# A nanobody against the Polynucleobacter major membrane immunogen

The starting design was a 112-residue nanobody set against strands and loops of the major membrane immunogen, a membrane-anchored lipoprotein from Polynucleobacter.

Target, possibly one domain of the protein: MNKYTILIMLFSTCLIAACSKSDNTKLSAEKSLELSKKCSDQSIIAFKQLGFKVGTTDFYENHYNNKLNKCFILIQSPIATASANKQLIDAFELKSYAYWEVRFDNKKLENAFQVCEITIPNEPKKLCKSADDFDKFVSAYMNE

Starting nanobody: EVQLVESGGGLVQAGGSLRLSCVASGINISNNWLAWYRQPPGNERDWVATIHKSASIYADSVKGRFTVSRDNAKNTLYLQMNSLEPEDTATYYCWDYRNMIWGQGTLVTVSS

Structure prediction before any mutation:
Amino acid sequence: MNKYTILIMLFSTCLIAACSKSDNTKLSAEKSLELSKKCSDQSIIAFKQLGFKVGTTDFYENHYNNKLNKCFILIQSPIATASANKQLIDAFELKSYAYWEVRFDNKKLENAFQVCEITIPNEPKKLCKSADDFDKFVSAYMNE
Amino acid sequence: EVQLVESGGGLVQAGGSLRLSCVASGINISNNWLAWYRQPPGNERDWVATIHKSASIYADSVKGRFTVSRDNAKNTLYLQMNSLEPEDTATYYCWDYRNMIWGQGTLVTVSS
């Protein structure tokens, strides 16, 4: 075998690897877009199934998390006229991953306290410390 | 240091108007759940209105007469109070749900 035959084999291997990488990237992007669309469609359904109303003080964001292969909905709403909450929920299974709320002991503002819980399915419940801790936890699900 | 400071209270005749302000410092309130509460003399503190982003909700007793709003550039929450009644006499407080704080309050007195 001469040096040109070896060079051709090396170029062919490199081209195949580069082509395979480009094709995988395109297929991954197309699949990610389709999964994001399915997540968006399901999030509207989940929002309504959970009893929330579009066009009120109830808001949501959705995100398809490619690492976990799950659709998440982050809901922000008042519970009654005196409180507010945030909930991170699997939009298909309707399972809560995290919950934050301001509550009032005996309906007095001076007795206000927060509830901040991480409730990942099949894991022990954990307490978070603040709205900032809640937002940091949620960011890992809503931005990856 | 995080603070909320209410102002704009005073004495007003029934049917009159007042605009309350709540200036926040040490925090940015533009994306927070914010509310107005009031405490009538000798009574418990009552919810008045809540604002989040551009949406607002009101207690039935003030709906149509009061308007909550915010100016994000001034980091300030407002309560416009129209058609005031003697029953609106109270100390008014702003509340930030995220930081769980309220101010010192501003007294509104509505005379007959």

Numbering is sequential along each chain and follows no antibody scheme. The nanobody's Trp33, in CDR1, lay on target residues Gln76 to Pro78, while CDR2 reached target Thr57 and Phe59. In CDR3, Tyr97 covered target Ala82 to Ala84, Arg98 paired with target Asp132 and Asp135, and Trp95 and Met100 met a largely hydrophobic patch. Framework residues held the loops around target Thr81 and Leu109.

All structures and effects on binding were computed rather than measured.

## Threonine in place of Asn28

Threonine in place of Asn28 was predicted to be inconsequential for binding. Neither residue made steady contact from this CDR1 position. Elsewhere, the binder's Tyr97 picked up target Phe104, but the starting design remained the incumbent.

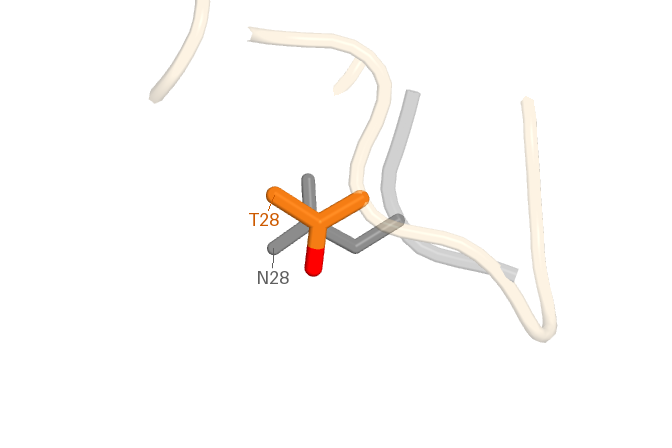
Threonine (orange) in place of Asn28 (gray), with no target residue, otherwise blue, near enough to draw. In every panel, a dashed line is a polar contact in that particular model; the description keeps to bonds found in a majority of the models.

## Methionine in place of Tyr97, glycine in place of Arg98

Methionine in place of Tyr97 with glycine in place of Arg98 was flagged for a predicted loss of affinity. The candidate could not be placed reliably. Giving up both the ring over target Ala82 to Ala84 and the salt bridges was a plausible cause.

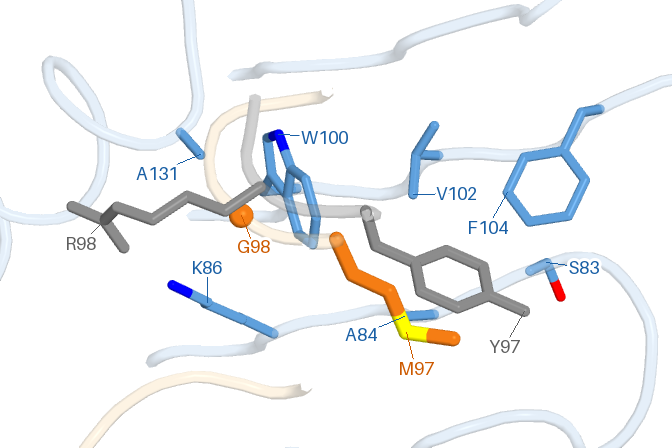
Methionine in place of Tyr97 and glycine in place of Arg98, with target Ala84, Lys86 and Ala131.

## Leucines in place of Tyr97 and Arg98

Leucines in place of Tyr97 and Arg98 were expected to lower affinity sharply. Again no dependable pose emerged. Aliphatic bulk apparently could not stand in for the aromatic and charged pair, though neither swap was tested alone.

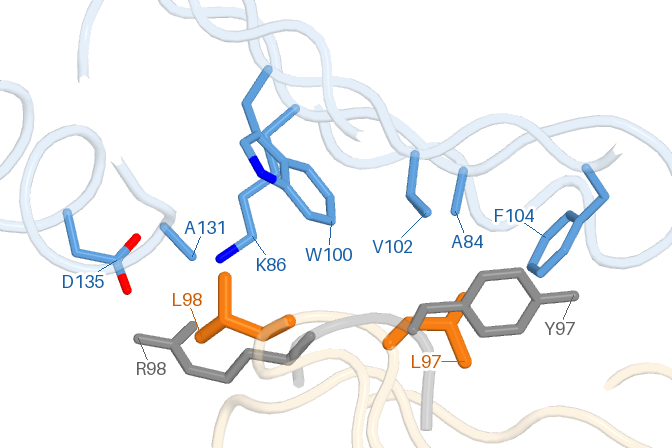
Leucines in place of Tyr97 and Arg98, with target Ala84, Lys86, Ala131 and Asp135.

## Methionine in place of Trp33

With methionine in place of Trp33, predicted binding was judged better, and this candidate became the incumbent. Methionine kept tryptophan's contacts with target Gln76, Ser77 and Pro78 and added Ala84. The slimmer side chain may have let its neighbours settle: among other shifts, the binder's His52 gained a hydrogen bond to the backbone of target Thr57, while its Ile57 left target Pro78.

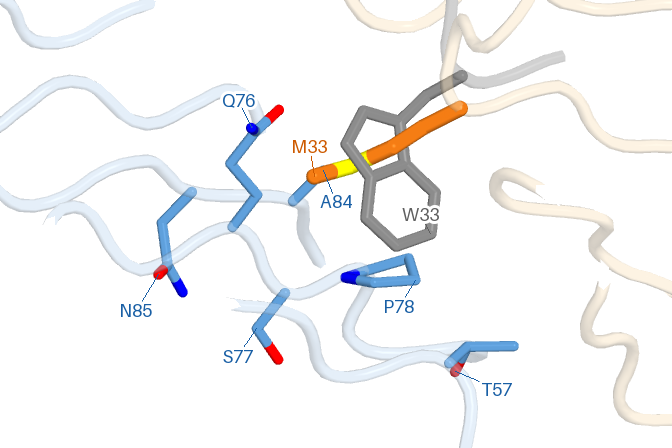
Methionine in place of Trp33, with target Gln76, Ser77, Pro78 and Ala84.

## Proline in place of Met33, tyrosine in place of Arg98

The candidate with proline in place of Met33 and tyrosine in place of Arg98 was predicted to gain affinity, and both swaps were carried forward. Proline kept only target Pro78. Tyrosine gave up the salt bridges and lay against target Lys86 and Trp100. Arginine had put a positive charge near that lysine, so relief of repulsion may have helped, though proline's share could not be separated.

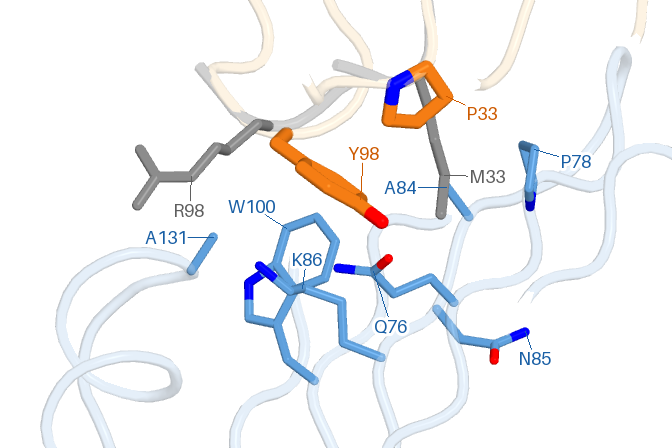
Proline in place of Met33 and tyrosine in place of Arg98, with target Pro78, Lys86 and Trp100.

## Asparagine in place of Thr50

Asparagine in place of Thr50, once modelled, appeared to impair binding. In CDR2, threonine had grazed target Ala80; asparagine also brushed target Thr57, Pro78 and Ile79, and the binder's Tyr98 gained a hydrogen bond to target Gln76. These contacts did not explain the loss.

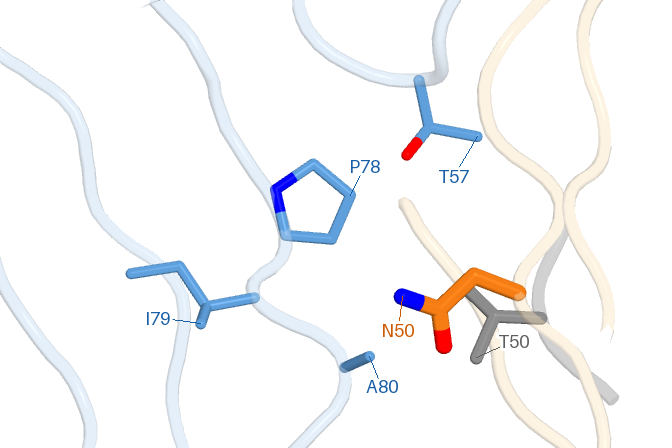
Asparagine in place of Thr50, with target Thr57, Pro78, Ile79 and Ala80.

## Asparagine in place of His52, valine in place of Tyr98

For predicted binding, asparagine in place of His52 with valine in place of Tyr98 was very harmful. Asparagine kept target Phe59 and Pro78 but lost Gln76 and Thr57, including the backbone hydrogen bond. Valine kept target Trp100 and traded Lys86 for Ala131. Either smaller side chain may have left its site underfilled.

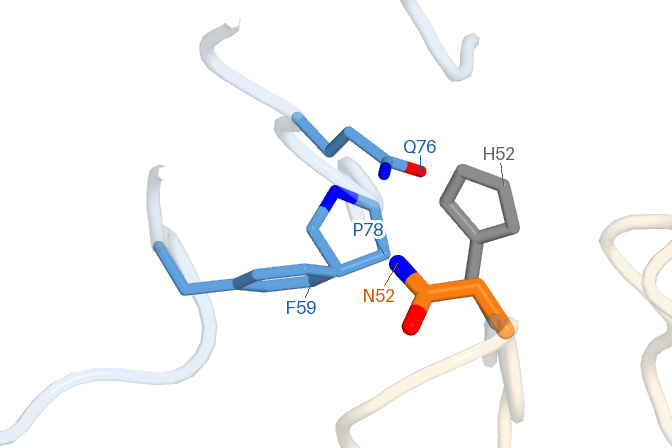
Asparagine in place of His52, the old binder laid onto the new pose, with target Phe59, Gln76 and Pro78.

## Isoleucine in place of Ser54

Isoleucine in place of Ser54 drew a flag for a large predicted loss of affinity. This CDR2 serine had only skimmed target Phe59, and the candidate had no trustworthy pose. The loop may have been unable to accommodate a branched side chain.

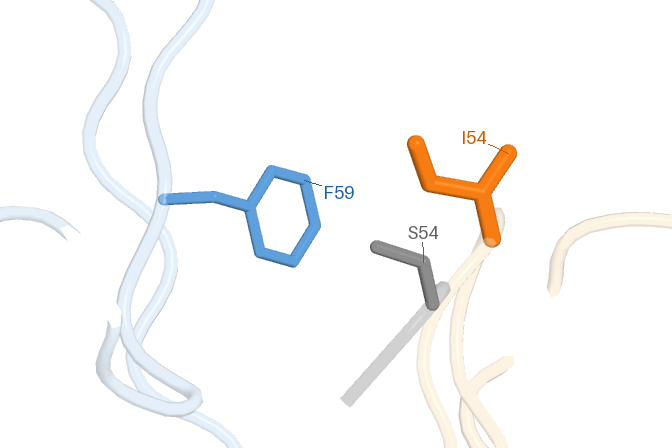
Isoleucine in place of Ser54, with target Phe59.

## Phenylalanines in place of Pro33 and Tyr98

Phenylalanines in place of Pro33 and Tyr98 were expected to lower affinity. Phe33 reached beyond target Pro78 to Thr57, Gln76 and Ser77, but the binder's His52 lost its contact with that proline, suggesting crowding. Phe98 kept target Lys86 and Trp100, although its missing hydroxyl could also have mattered.

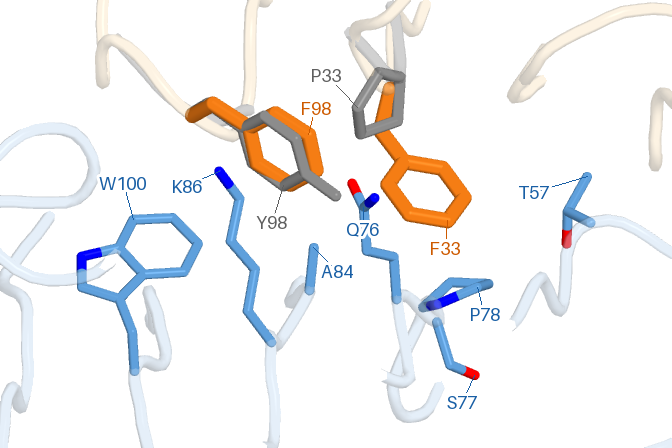
Phenylalanines in place of Pro33 and Tyr98, with target Gln76, Pro78, Lys86 and Trp100.

## Phenylalanine in place of Tyr97, lysine in place of Tyr98

With phenylalanine in place of Tyr97 and lysine in place of Tyr98, computed binding was judged far worse than the incumbent's. The pose was uncertain. Tyr97 had been hydrogen-bonded to the backbone of target Ala80, which may have required its hydroxyl, and lysine would have returned a positive charge near target Lys86.

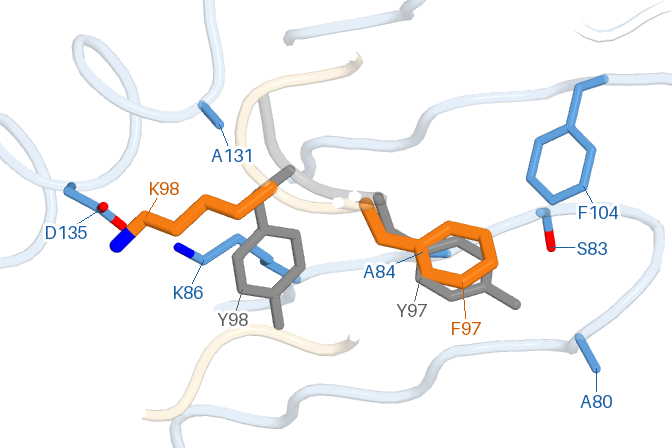
Phenylalanine in place of Tyr97 and lysine in place of Tyr98, laid onto the earlier pose, with target Ala80, Lys86 and Phe104.

## Valine in place of Ser54

The candidate with valine in place of Ser54 was predicted to lose much affinity. Valine sat more fully on target Phe59 than serine had, while the binder's Ala55 lost that ring. Together with the isoleucine result, this suggested that beta-branching here disturbed the loop.

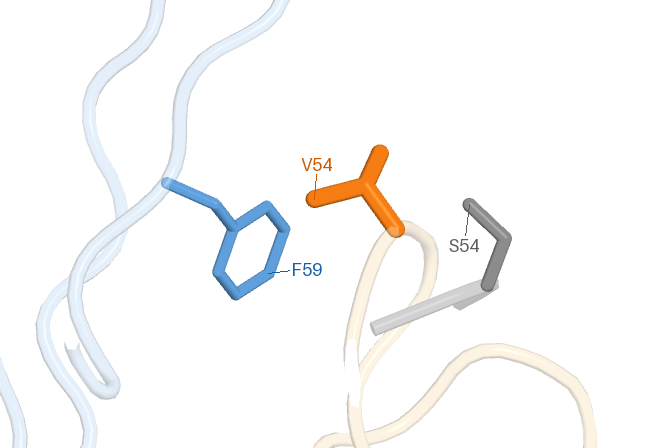
Valine in place of Ser54, the old binder laid onto the new pose, with target Phe59.

## Tyrosines in place of His52 and Met100

Modelled together, tyrosines in place of His52 and Met100 appeared to impair binding severely. Histidine had sat among target Thr57, Phe59, Gln76 and Pro78, and methionine against target Val102 and Ala112 to Gln114. Tyrosine may have overfilled either site, but no reliable pose showed which, if either.

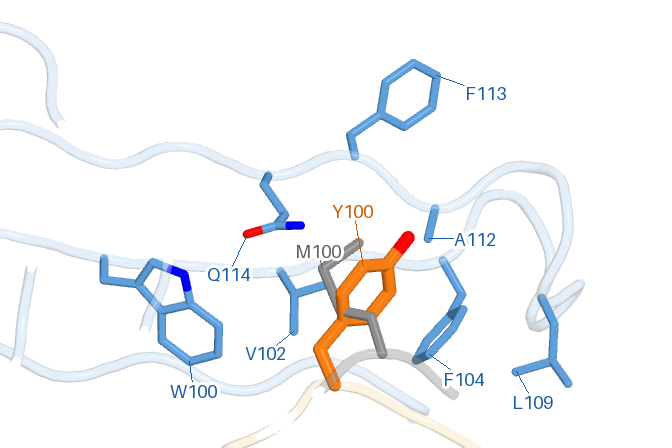
Tyrosine in place of Met100, with target Val102, Ala112, Phe113 and Gln114.

## Serine in place of Thr50, glutamate in place of Tyr97

Serine in place of Thr50 with glutamate in place of Tyr97 was computed to be very harmful, and the pose was unresolved. Threonine had made little contact, whereas tyrosine had covered target Ala80, Ala84 and Phe104. A charge on that nonpolar surface was the likelier cause, though it was not tested alone.

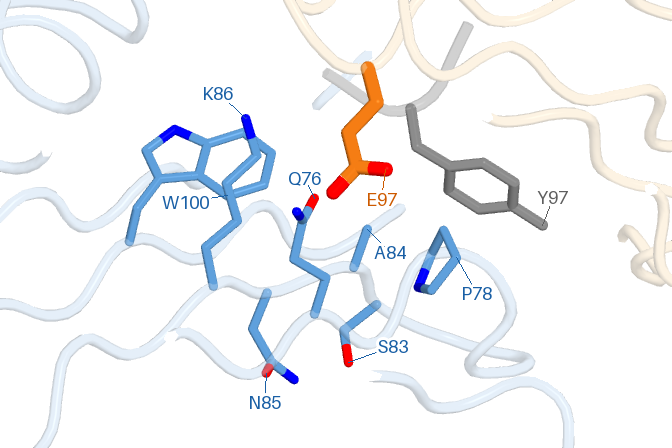
Glutamate in place of Tyr97, with target Pro78, Ser83, Ala84 and Lys86.

## Phenylalanine in place of His52, leucine in place of Met100

Phenylalanine in place of His52 with leucine in place of Met100 was flagged for a predicted affinity gain and became the incumbent. Phenylalanine lost histidine's hydrogen bond but kept its packing partners, while leucine added target Trp100 to methionine's. The binder's Tyr37 and Trp95 also picked up hydrogen bonds to the backbone of target Ala82. More hydrophobic side chains plausibly suited these ring-lined sites, but the credit belonged to the pair.

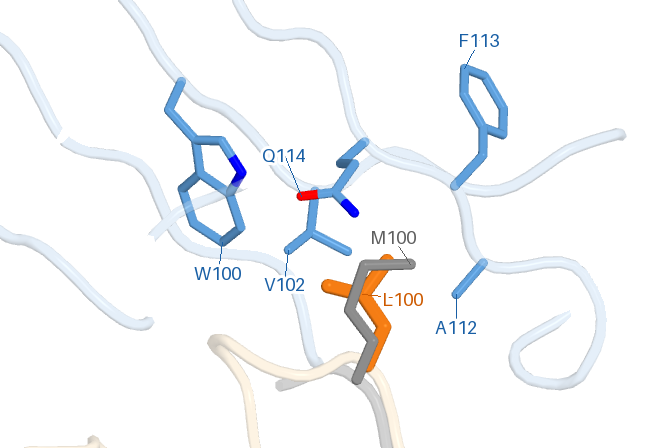
Leucine in place of Met100, with target Trp100, Val102, Ala112, Phe113 and Gln114.

## Aspartate in place of Phe52, glutamate in place of Ser54

Aspartate in place of Phe52 with glutamate in place of Ser54 was expected to lower affinity greatly. No convincing pose was found. The swaps removed a well-packed ring and would have put two carboxylates near target Phe59, where shedding their water was probably costly.

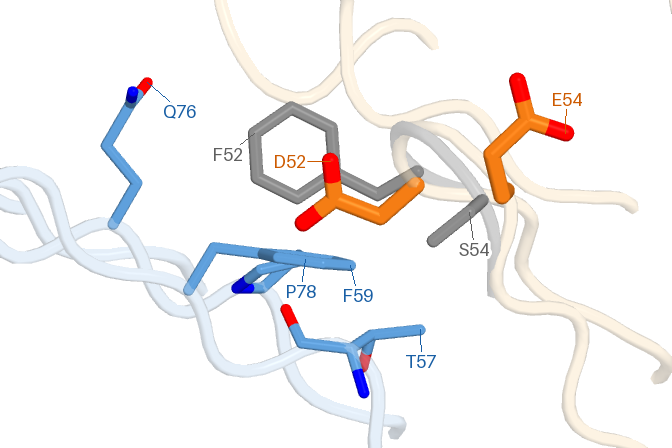
Aspartate in place of Phe52 and glutamate in place of Ser54, laid onto the earlier pose, with target Thr57, Phe59, Gln76 and Pro78.

## Phenylalanine in place of Lys53, aspartate in place of Ile57

With phenylalanine in place of Lys53 and aspartate in place of Ile57, predicted binding was judged worse. Phenylalanine met target Phe59 as lysine had, but aspartate only grazed target Thr57, where isoleucine had rested. Despite new contacts elsewhere, the binder's Ala55 lost target Phe59 and its Tyr37 lost target Ala82, suggesting a less favourable seating.

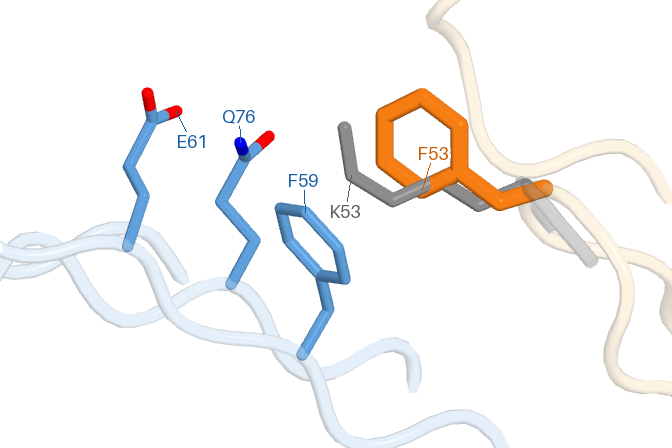
Phenylalanine in place of Lys53, with target Phe59, Glu61 and Gln76.

## The final design and what the target wanted

The best design carried proline in place of Trp33, phenylalanine in place of His52, tyrosine in place of Arg98 and leucine in place of Met100. Its predicted binding was far better than the starting design's, and its interface was modelled with confidence.

Final nanobody: EVQLVESGGGLVQAGGSLRLSCVASGINISNNPLAWYRQPPGNERDWVATIFKSASIYADSVKGRFTVSRDNAKNTLYLQMNSLEPEDTATYYCWDYYNLIWGQGTLVTVSS

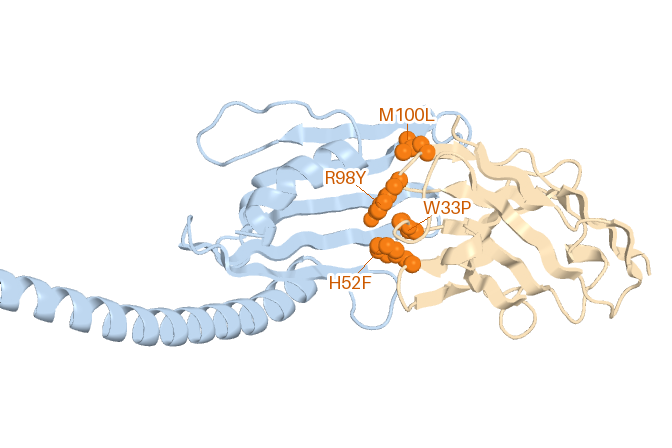
The final complex, target pale blue and binder pale orange, with side chains that differ from the start as orange spheres.

The predictions favoured uncharged, closely fitting side chains at the heart of the interface. Around target Phe59 and Pro78, that meant something smaller than tryptophan at binder position 33 beside phenylalanine at 52. In CDR3, it meant Tyr97 along target Pro78 to Ala84, Tyr98 against target Lys86 and Trp100 with a hydrogen bond to Gln76, and Leu100 on the patch around target Val102 and Phe113. The binder's Tyr37, Trp95 and Trp102, never varied, added aromatic packing and hydrogen bonds to the target backbone.

The predictions disfavoured beta-branched residues at binder position 54 and asparagine at 50. On the weaker evidence of paired swaps, they also argued against replacing Tyr97, putting a positive charge at 98, or adding acidic residues to CDR2.